# Redesigning a minibinder for ComFB, side chain by side chain

The target is the late competence development protein ComFB from Marinitoga.

Target sequence: MIIEKYHITNVMEHIVEEITNEMFAMPNIDMCICDRCRADVIALALNHLHPKYVVTEKGRLYSELQNYTFQTRAEVLTEVLKAMEKVKEHPSHPKEESIYRNEENIDLDELEKHFENISNNKKNK

Starting minibinder: NEKYKIQFSEDISVIVNFFKKDGKSSAKIKIKTKDSEFEFIIKDKEDFKNSLEDVQRLKKEGIIDKMVFRAFLYELLFVIGLNR

Modelled complex:
């Protein structure tokens, strides 16, 4: 929401989206990875979290995100994980339309590379 | 100086203590269940590999469920990312 130069933003939306995307990118994910399931997880997690609205001027959202604690991140992770279990059990599409990532043994080097790519993509050019 | 908790229920949680020493980051990750408590100290890549193997075994044995395992794995990878 925007009123003149002021932006009104729920910062939890960014944190939930970020963590959900990271969970959906993991090689051992055991649920449908389609865009609808991902969106359903984000929405369900947000509905179980207290929203945190901030007023920013253009370009200041980044410093507000830097102020969120590790405990806030942990609370978001908790709700994302719970939401994933619920969406896995009851997807909004027929189950035969599900898209799965192949389940593989966890390879530490592959996982490290995966998380490195996510971190580098957050590092804006 | 950073401690946080992923609480799934009254009895089931993952607790992370993250600390820096001499520019080097390390973590203590604790898994609490109704009947047990497991502690993992992560200082280097060897600790990372050993801890992951141990927690995979706990999952296979049914001592922890999939949600606890995913939380542990996510936090383990998060801690490694902070060391870079």
């Amino acid at each position: 929401m925007i009123i003149e130069k002021y932006h009104i933003t729920n910062v939890m939306e960014h944190i939930v989206e970020e963590i959900t995307n990271e969970m959906f990118a993991m090689p051992n994910i055991d649920m449908c990875i389609c865009d609808r399931c991902r969106a359903d997880v984000i929405a369900l997690a947000l509905n179980h979290l207290h929203p945190k609205y901030v007023v920013t001027e253009k370009g200041r959202l980044y410093s507000e995100l830097q102020n969120y604690t590790f405990q806030t991140r942990a609370e978001v992770l908790t709700e994302v994980l719970k939401a994933m279990e619920k969406v896995k059990e009851h997807p909004s599409h027929p189950k035969e339309e599900s898209i799965y990532r192949n389940e593989e043994n966890i390879d530490l080097d592959e996982l490290e590379k995966h998380f490195e790519n996510i971190s580098n993509n957050k590092k804006n050019k | 100086n950073e401690k946080y908790k992923i609480q799934f229920s009254e009895d089931i949680s993952v607790i992370v203590n993250f600390f820096k020493k001499d520019g080097k980051s390390s973590a203590k990750i604790k898994i609490k269940t109704k009947d047990s408590e497991f502690e993992f100290i992560i200082k280097d890549k060897e600790d990372f590999k050993n801890s992951l193997e141990d927690v995979q075994r706990l999952k296979k044995e049914g001592i922890i469920d999939k949600m606890v395992f995913r939380a542990f794995l996510y936090e383990l990878l998060f801690v490694i990312g902070l060391n870079r």

All structures and outcomes here are predictions from a structural model, and none has been checked by experiment.

## The binder's helices and first strand

Round 1 makes Glu2→Tyr + Leu73→Tyr in the binder, and predicted binding is reduced. Tyr2 rests against the target's Phe70, as the glutamate did. Tyr73, in the second helix, keeps the leucine's contact with the target's Met26 and adds Leu111, while the pose shifts. These contacts don't explain the loss. The starting design remains the parent sequence, the best so far and the basis for the next round.

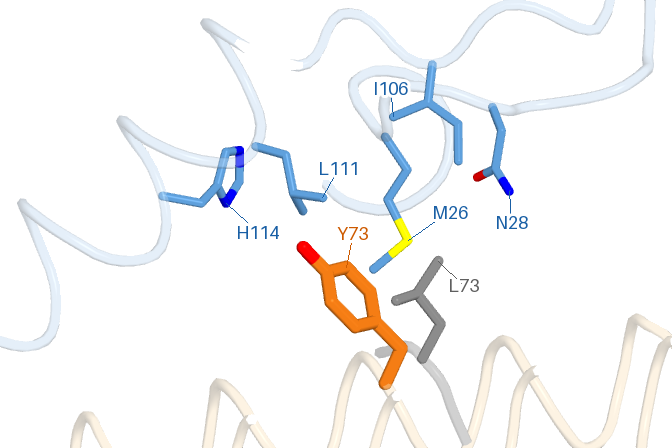
Leu73→Tyr near the target's Met26 and Leu111, with the old side chain in gray, the new one in orange and target residues in blue. Each close-up shows one of several predicted models, with close polar atoms joined by dashes; a bond that most other predictions lack is treated as absent in the text.

Round 2 tries Met67→Glu, which is computed to be strongly unfavorable. The methionine, also in the second helix, lies against the target's Leu81 and Lys82. With glutamate, the model finds no reliable placement for the binder, probably because a charged group is a poor substitute on a hydrophobic contact. Met67 stays.

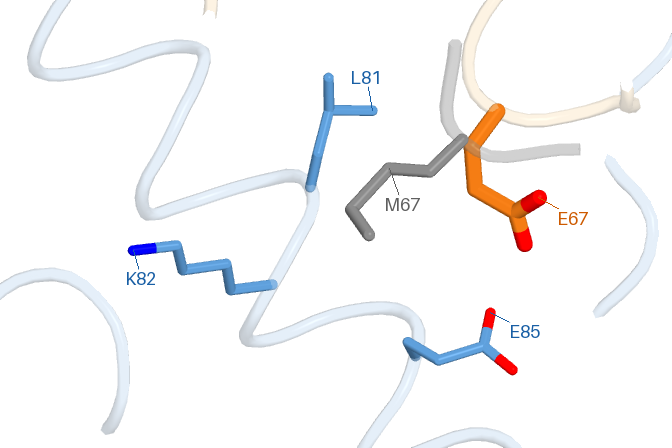
Met67→Glu beside the target's Leu81, Lys82 and Glu85.

With Phe18→Ser + Gln56→Phe in round 3, the modelled interface improves. Position 18, in the second strand, has little contact either way. In the first helix, Gln56 only grazed the target's Ile106, whereas Phe56 settles against Asp107, Leu108 and Leu111 in a shifted pose. Covering those leucines with an aromatic ring plausibly helps, though neither change is tested alone. Both enter the parent sequence.

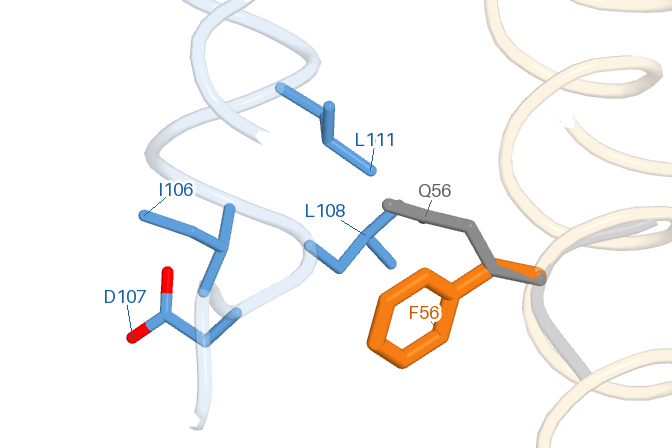
Gln56→Phe with the target's Ile106, Asp107, Leu108 and Leu111, the old binder overlaid on the new pose.

Round 4 brings Tyr4→Ile + Leu76→Trp, and predicted binding falls sharply. In the parent sequence, Tyr4 of the first strand covers the target's Phe70, Gln71 and Ala74, while Leu76 meets its Phe115. The variant has no dependable pose. Isoleucine may cover too little, or tryptophan may need too much room. Both are dropped.

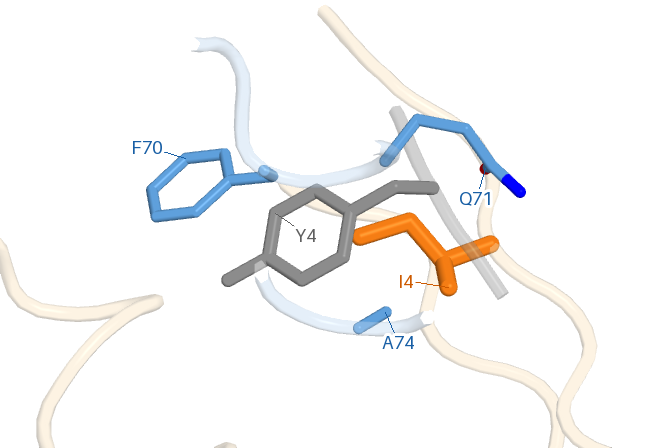
Tyr4→Ile next to the target's Phe70, Gln71 and Ala74.

## Around the target's Leu108 and Phe115

Round 5, Leu73→Ala + Leu76→Met, is expected to give a much weaker binder. Both leucines touch the target's Phe115, and Leu73 also reaches its Met26. Once they are replaced, the model cannot dock the binder with confidence. Alanine may leave a gap, or Phe115 may favor leucine's shape at position 76. Neither change is kept.

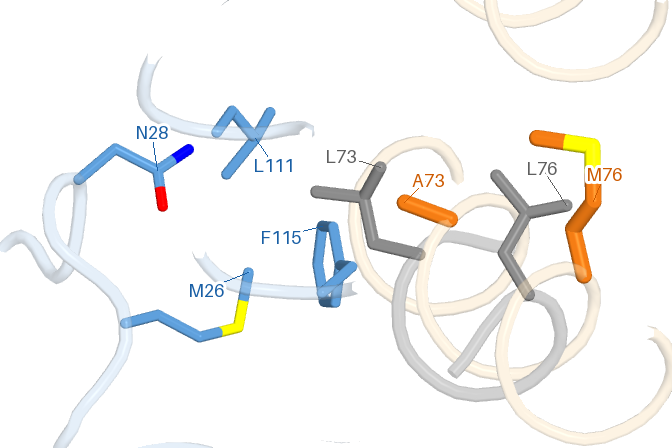
Leu73→Ala + Leu76→Met among the target's Met26, Asn28, Leu111 and Phe115.

In round 6, Phe48→Tyr + Leu73→Met leaves predicted binding essentially unchanged. Position 48, in the first helix, loses its steady contact with the target's Phe115. Met73 still touches that ring, and trades Met26 for the target's Asn28 and Leu111. A flexible hydrophobic side chain seems acceptable here, but the parent sequence stands.

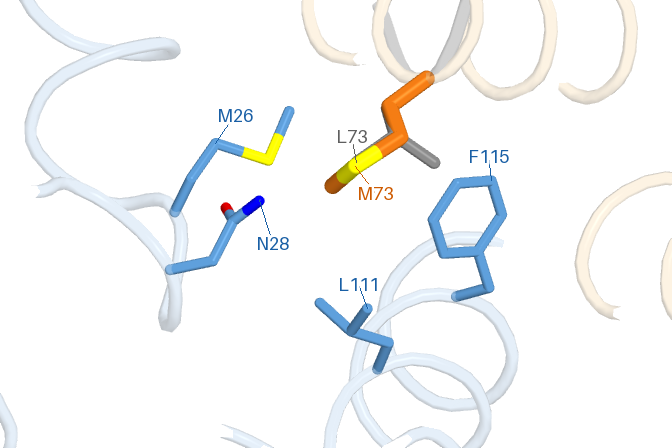
Leu73→Met with the target's Met26, Asn28, Leu111 and Phe115.

Glu53→Arg + Gly81→Asp, in round 7, is computed to be favorable. The binder's Glu53 sat close to the target's Glu112, and arginine removes that like-charge pairing while still touching Leu108. Late in the second helix, Gly81 only brushed the target's Lys122, with which aspartate forms a salt bridge. Better charge matching at either site could explain the gain, and both changes are carried forward.

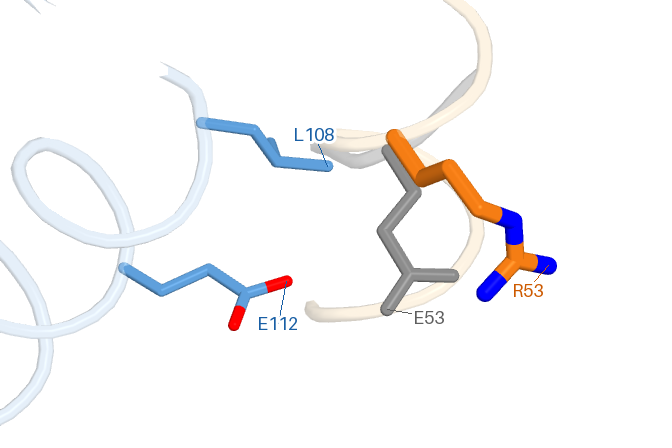
Glu53→Arg beside the target's Leu108 and Glu112.

## Along the binder's second helix

Round 8 tests Lys66→Arg + Ala71→Met, and the modelled interface deteriorates badly. Arg66 repeats the lysine's salt bridges to the target's Asp30 and Glu85. Ala71 hardly reached the target's Leu77 and Leu81, but methionine presses on Leu81, and the binder's Arg70 loses its hydrogen bond to the target's Asn28 backbone. Crowding at position 71 is one possible cause. The pair is discarded.

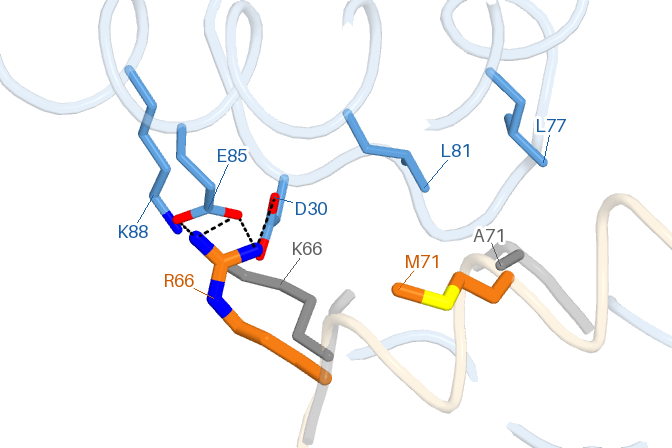
Lys66→Arg + Ala71→Met with the target's Asp30, Leu77, Leu81 and Glu85.

Round 9 makes Leu73→Tyr alone, and predicted binding is improved. The leucine offered only hydrophobic contact, with the target's Met26 and Phe115. Tyrosine lies against Met26 and Leu111 and hydrogen-bonds to both His114 and the Leu111 backbone, so this site appears to suit a ring with a polar tip. Tyr73 joins the parent sequence. Its different showing in round 1 could reflect the accompanying Glu2→Tyr or the earlier parent sequence.

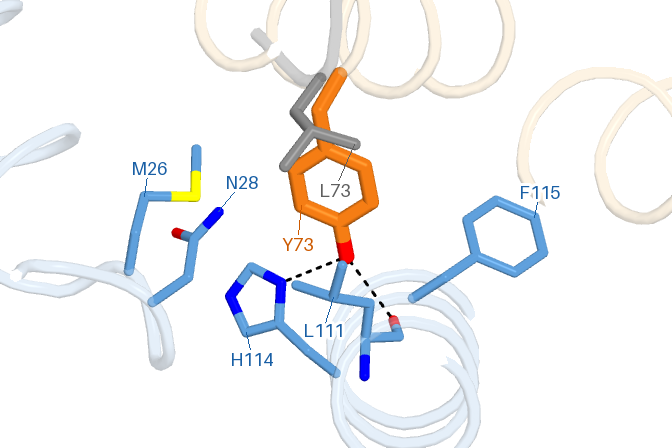
Leu73→Tyr among the target's Met26, Leu111, His114 and Phe115.

Round 10 pairs Lys66→Ser + Phe78→Lys, with little effect on predicted binding. Serine gives up the salt bridges to the target's Asp30 and Glu85, but also removes a positive charge near its Lys88. Lys78 exchanges contact with the target's Phe70 and Arg73 for a salt bridge to Glu22. Gains and losses may cancel, and the parent sequence is retained.

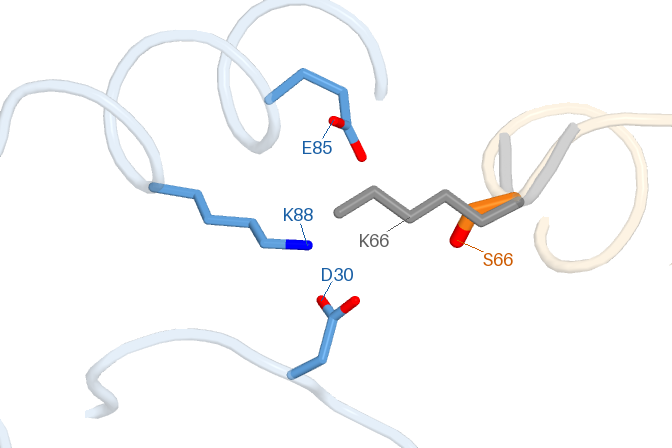
Lys66→Ser near the target's Asp30, Glu85 and Lys88.

Met67→Glu + Arg70→Tyr in round 11 is computed to be highly unfavorable. Glu67 loses the methionine's contacts with the target's Leu81 and Lys82 and puts a negative charge beside Glu85. Tyr70 hydrogen-bonds to the target's loop at Asn28 and Asp30, but cannot reproduce arginine's salt bridge to Asp30. Round 2 suggests that Glu67 could account for the loss by itself. Neither is adopted.

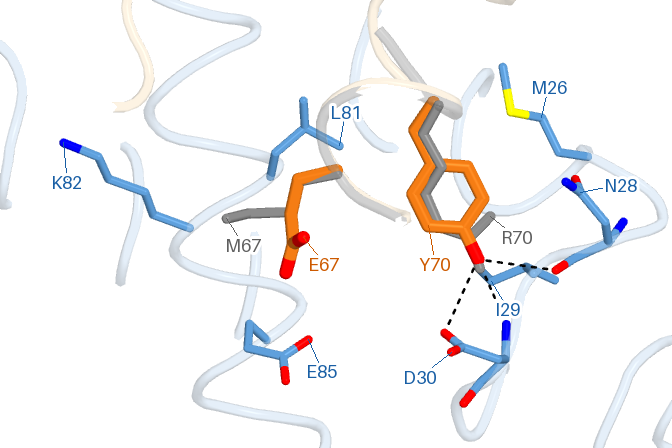
Met67→Glu + Arg70→Tyr with the target's Asn28, Asp30, Leu81 and Glu85.

Round 12 combines Met67→Glu + Glu75→Tyr, and a far weaker binder is expected. No trustworthy pose emerges. The binder's Glu75 had only a glancing contact with the target's Leu77, so losing Met67 from the target's Leu81, Lys82 and Glu85 is again the likelier cause. The parent sequence stays.

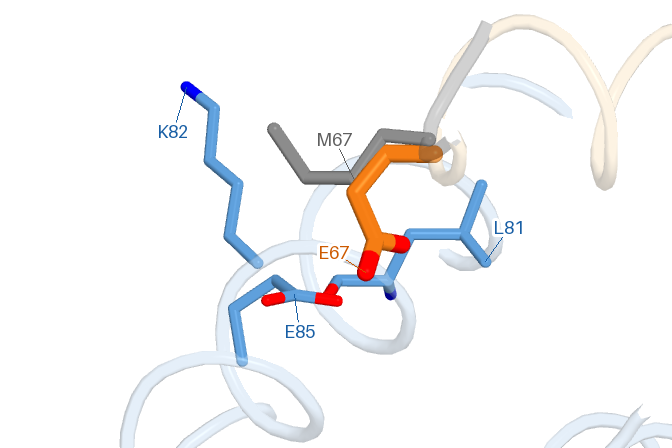
Met67→Glu by the target's Leu81, Lys82 and Glu85, with the variant overlaid on the earlier design's pose.

After Arg70→Lys + Phe78→Leu in round 13, the modelled interface is about as good as before. Lys70 loses arginine's hydrogen bonds to the target's Asn28, but keeps the Asp30 salt bridge and Leu81 contact and adds a bridge to Glu85. Leu78 makes no lasting target contact. Positive charge may be what matters most at position 70. The changes are not kept.

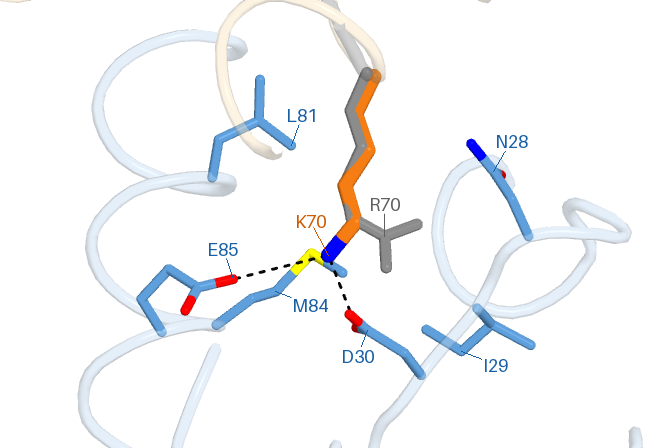
Arg70→Lys among the target's Asn28, Asp30, Leu81 and Glu85.

## Near the target's Glu22 and Phe70

Round 14 introduces Phe48→Ala + Asp81→Lys, and the result is expected to be a stronger binder. Lys81 leaves the aspartate's partner, the target's Lys122, to form a salt bridge with Glu22 and lie along Ile118. Ala48 still touches the target's Phe115, now joined by the binder's Lys49, and the binder's Lys45 gains a hydrogen bond to the target's Asn120. The smaller alanine may let the first helix settle differently, but the credit cannot be divided. Both go into the parent sequence.

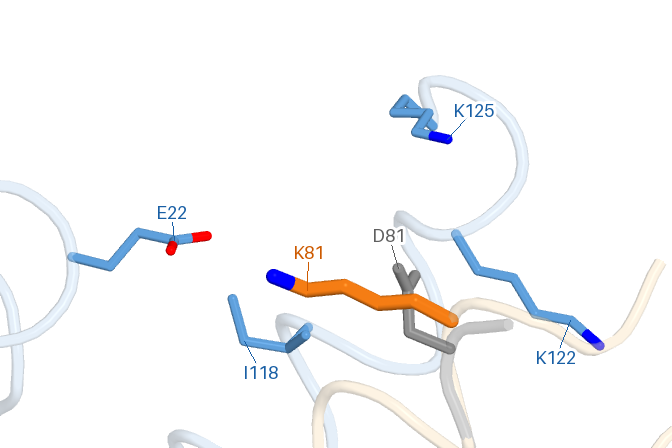
Asp81→Lys with the target's Glu22, Ile118 and Lys122.

In round 15, Tyr74→Asp + Phe78→Leu greatly reduces predicted binding. Tyr74 covered the target's Met23 and Leu77. Aspartate loses Leu77 and sits near the like-charged Glu22, though it does form a salt bridge with the target's Arg73. Leu78 keeps contact with the target's Phe70 and was tolerated in round 13, which points to Asp74 as the probable cause. Both are rejected.

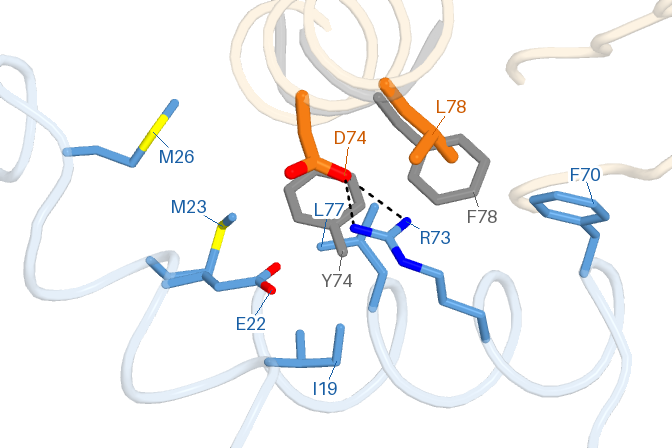
Tyr74→Asp + Phe78→Leu with the target's Glu22, Met23, Phe70, Arg73 and Leu77.

Round 16 tries Phe78→Ile + Asn83→Leu, and predicted binding holds roughly level. Isoleucine only skims the target's Phe70, where phenylalanine made fuller contact. Position 83, in a binder loop, has no consistent partner either way. Neither site seems to contribute much, and the parent sequence is unaltered.

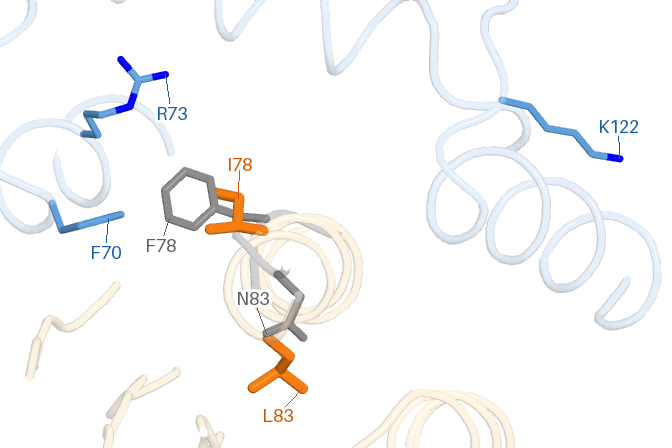
Phe78→Ile + Asn83→Leu with the target's Phe70, Arg73 and Lys122.

With Ala71→Val + Phe78→Tyr in round 17, the modelled interface deteriorates severely. Val71 makes fuller contact with the target's Leu77, and Tyr78 keeps the target's Phe70 while adding a hydrogen bond to its Arg73. However, the binder's Lys5 loses its backbone hydrogen bond to the target's Gln71, and the binder's Ile6 leaves the target's Leu77 and Thr78. As in round 8, extra bulk at position 71 may disturb neighboring contacts, though it is never tested alone. The pair is set aside.

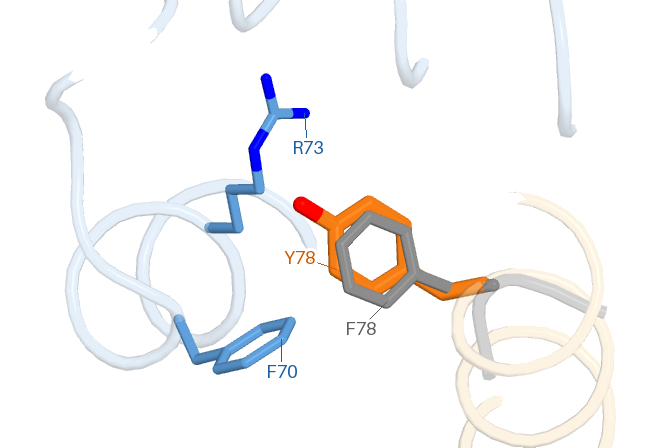
Phe78→Tyr beside the target's Phe70 and Arg73.

Round 18 makes Lys5→Leu, which is computed to be about neutral. This first-strand position hydrogen-bonds to the target's Gln71 through the backbone, and leucine does so just as lysine did. The side chain seems to matter little, and Lys5 stays.

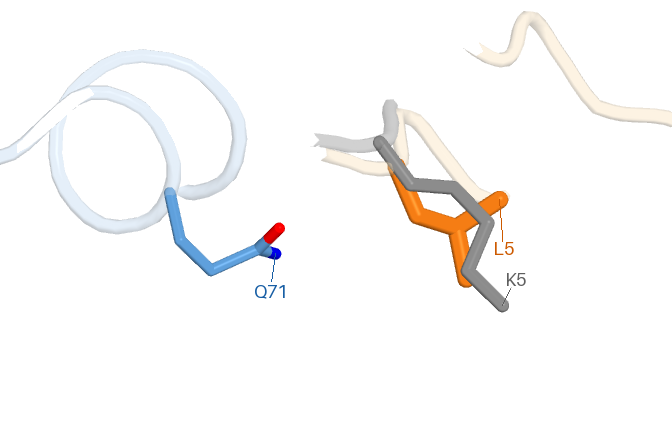
Lys5→Leu next to the target's Gln71.

## The interface as a whole

The best design is the one from round 14, carrying Phe18→Ser + Phe48→Ala + Glu53→Arg + Gln56→Phe + Leu73→Tyr + Gly81→Lys. Its predicted binding is far better than that of the starting design, and its interface is modelled with confidence.

Final sequence: NEKYKIQFSEDISVIVNSFKKDGKSSAKIKIKTKDSEFEFIIKDKEDAKNSLRDVFRLKKEGIIDKMVFRAFYYELLFVIKLNR

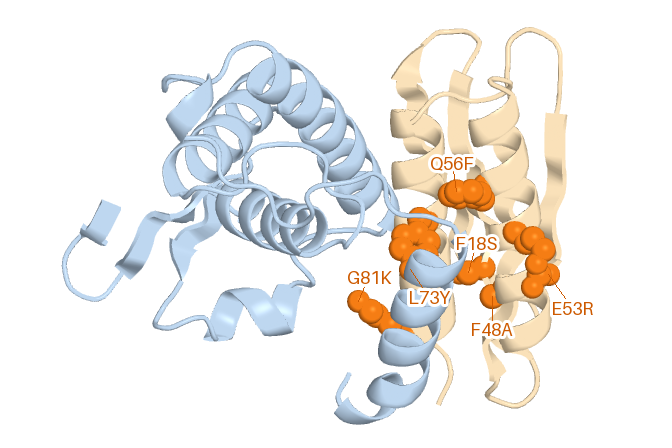
The whole final complex, with the target in pale blue, the binder in pale orange and side chains that differ from the start as orange spheres.

The predictions favor a binder that covers ComFB's hydrophobic surfaces. The binder's Tyr4, Ile6, Phe8, Met67 and Tyr74 cover the target's helical face from Phe70 to Lys82, with Tyr74 also reaching Met23. The binder's Phe56 meets the target's Leu108 and Leu111, and its Leu76, Leu77 and Ile80 gather around the target's Phe115. At binder position 73, the model prefers tyrosine, which combines packing with hydrogen bonds and is the only gain traced to a single change.

Around these surfaces, the predictions lean toward positive side chains facing the target's acids: binder Arg53 opposite Glu112, arginine or lysine at 70 opposite Asp30, and Lys81 opposite Glu22. Binder positions 5, 78 and 83 look more permissive.

The clearest thing to avoid is glutamate at binder position 67. On the weaker evidence of paired changes, the predictions also argue against aspartate at 74, enlarging Ala71, cutting position 73 down to alanine, and replacing Tyr4 or Leu76.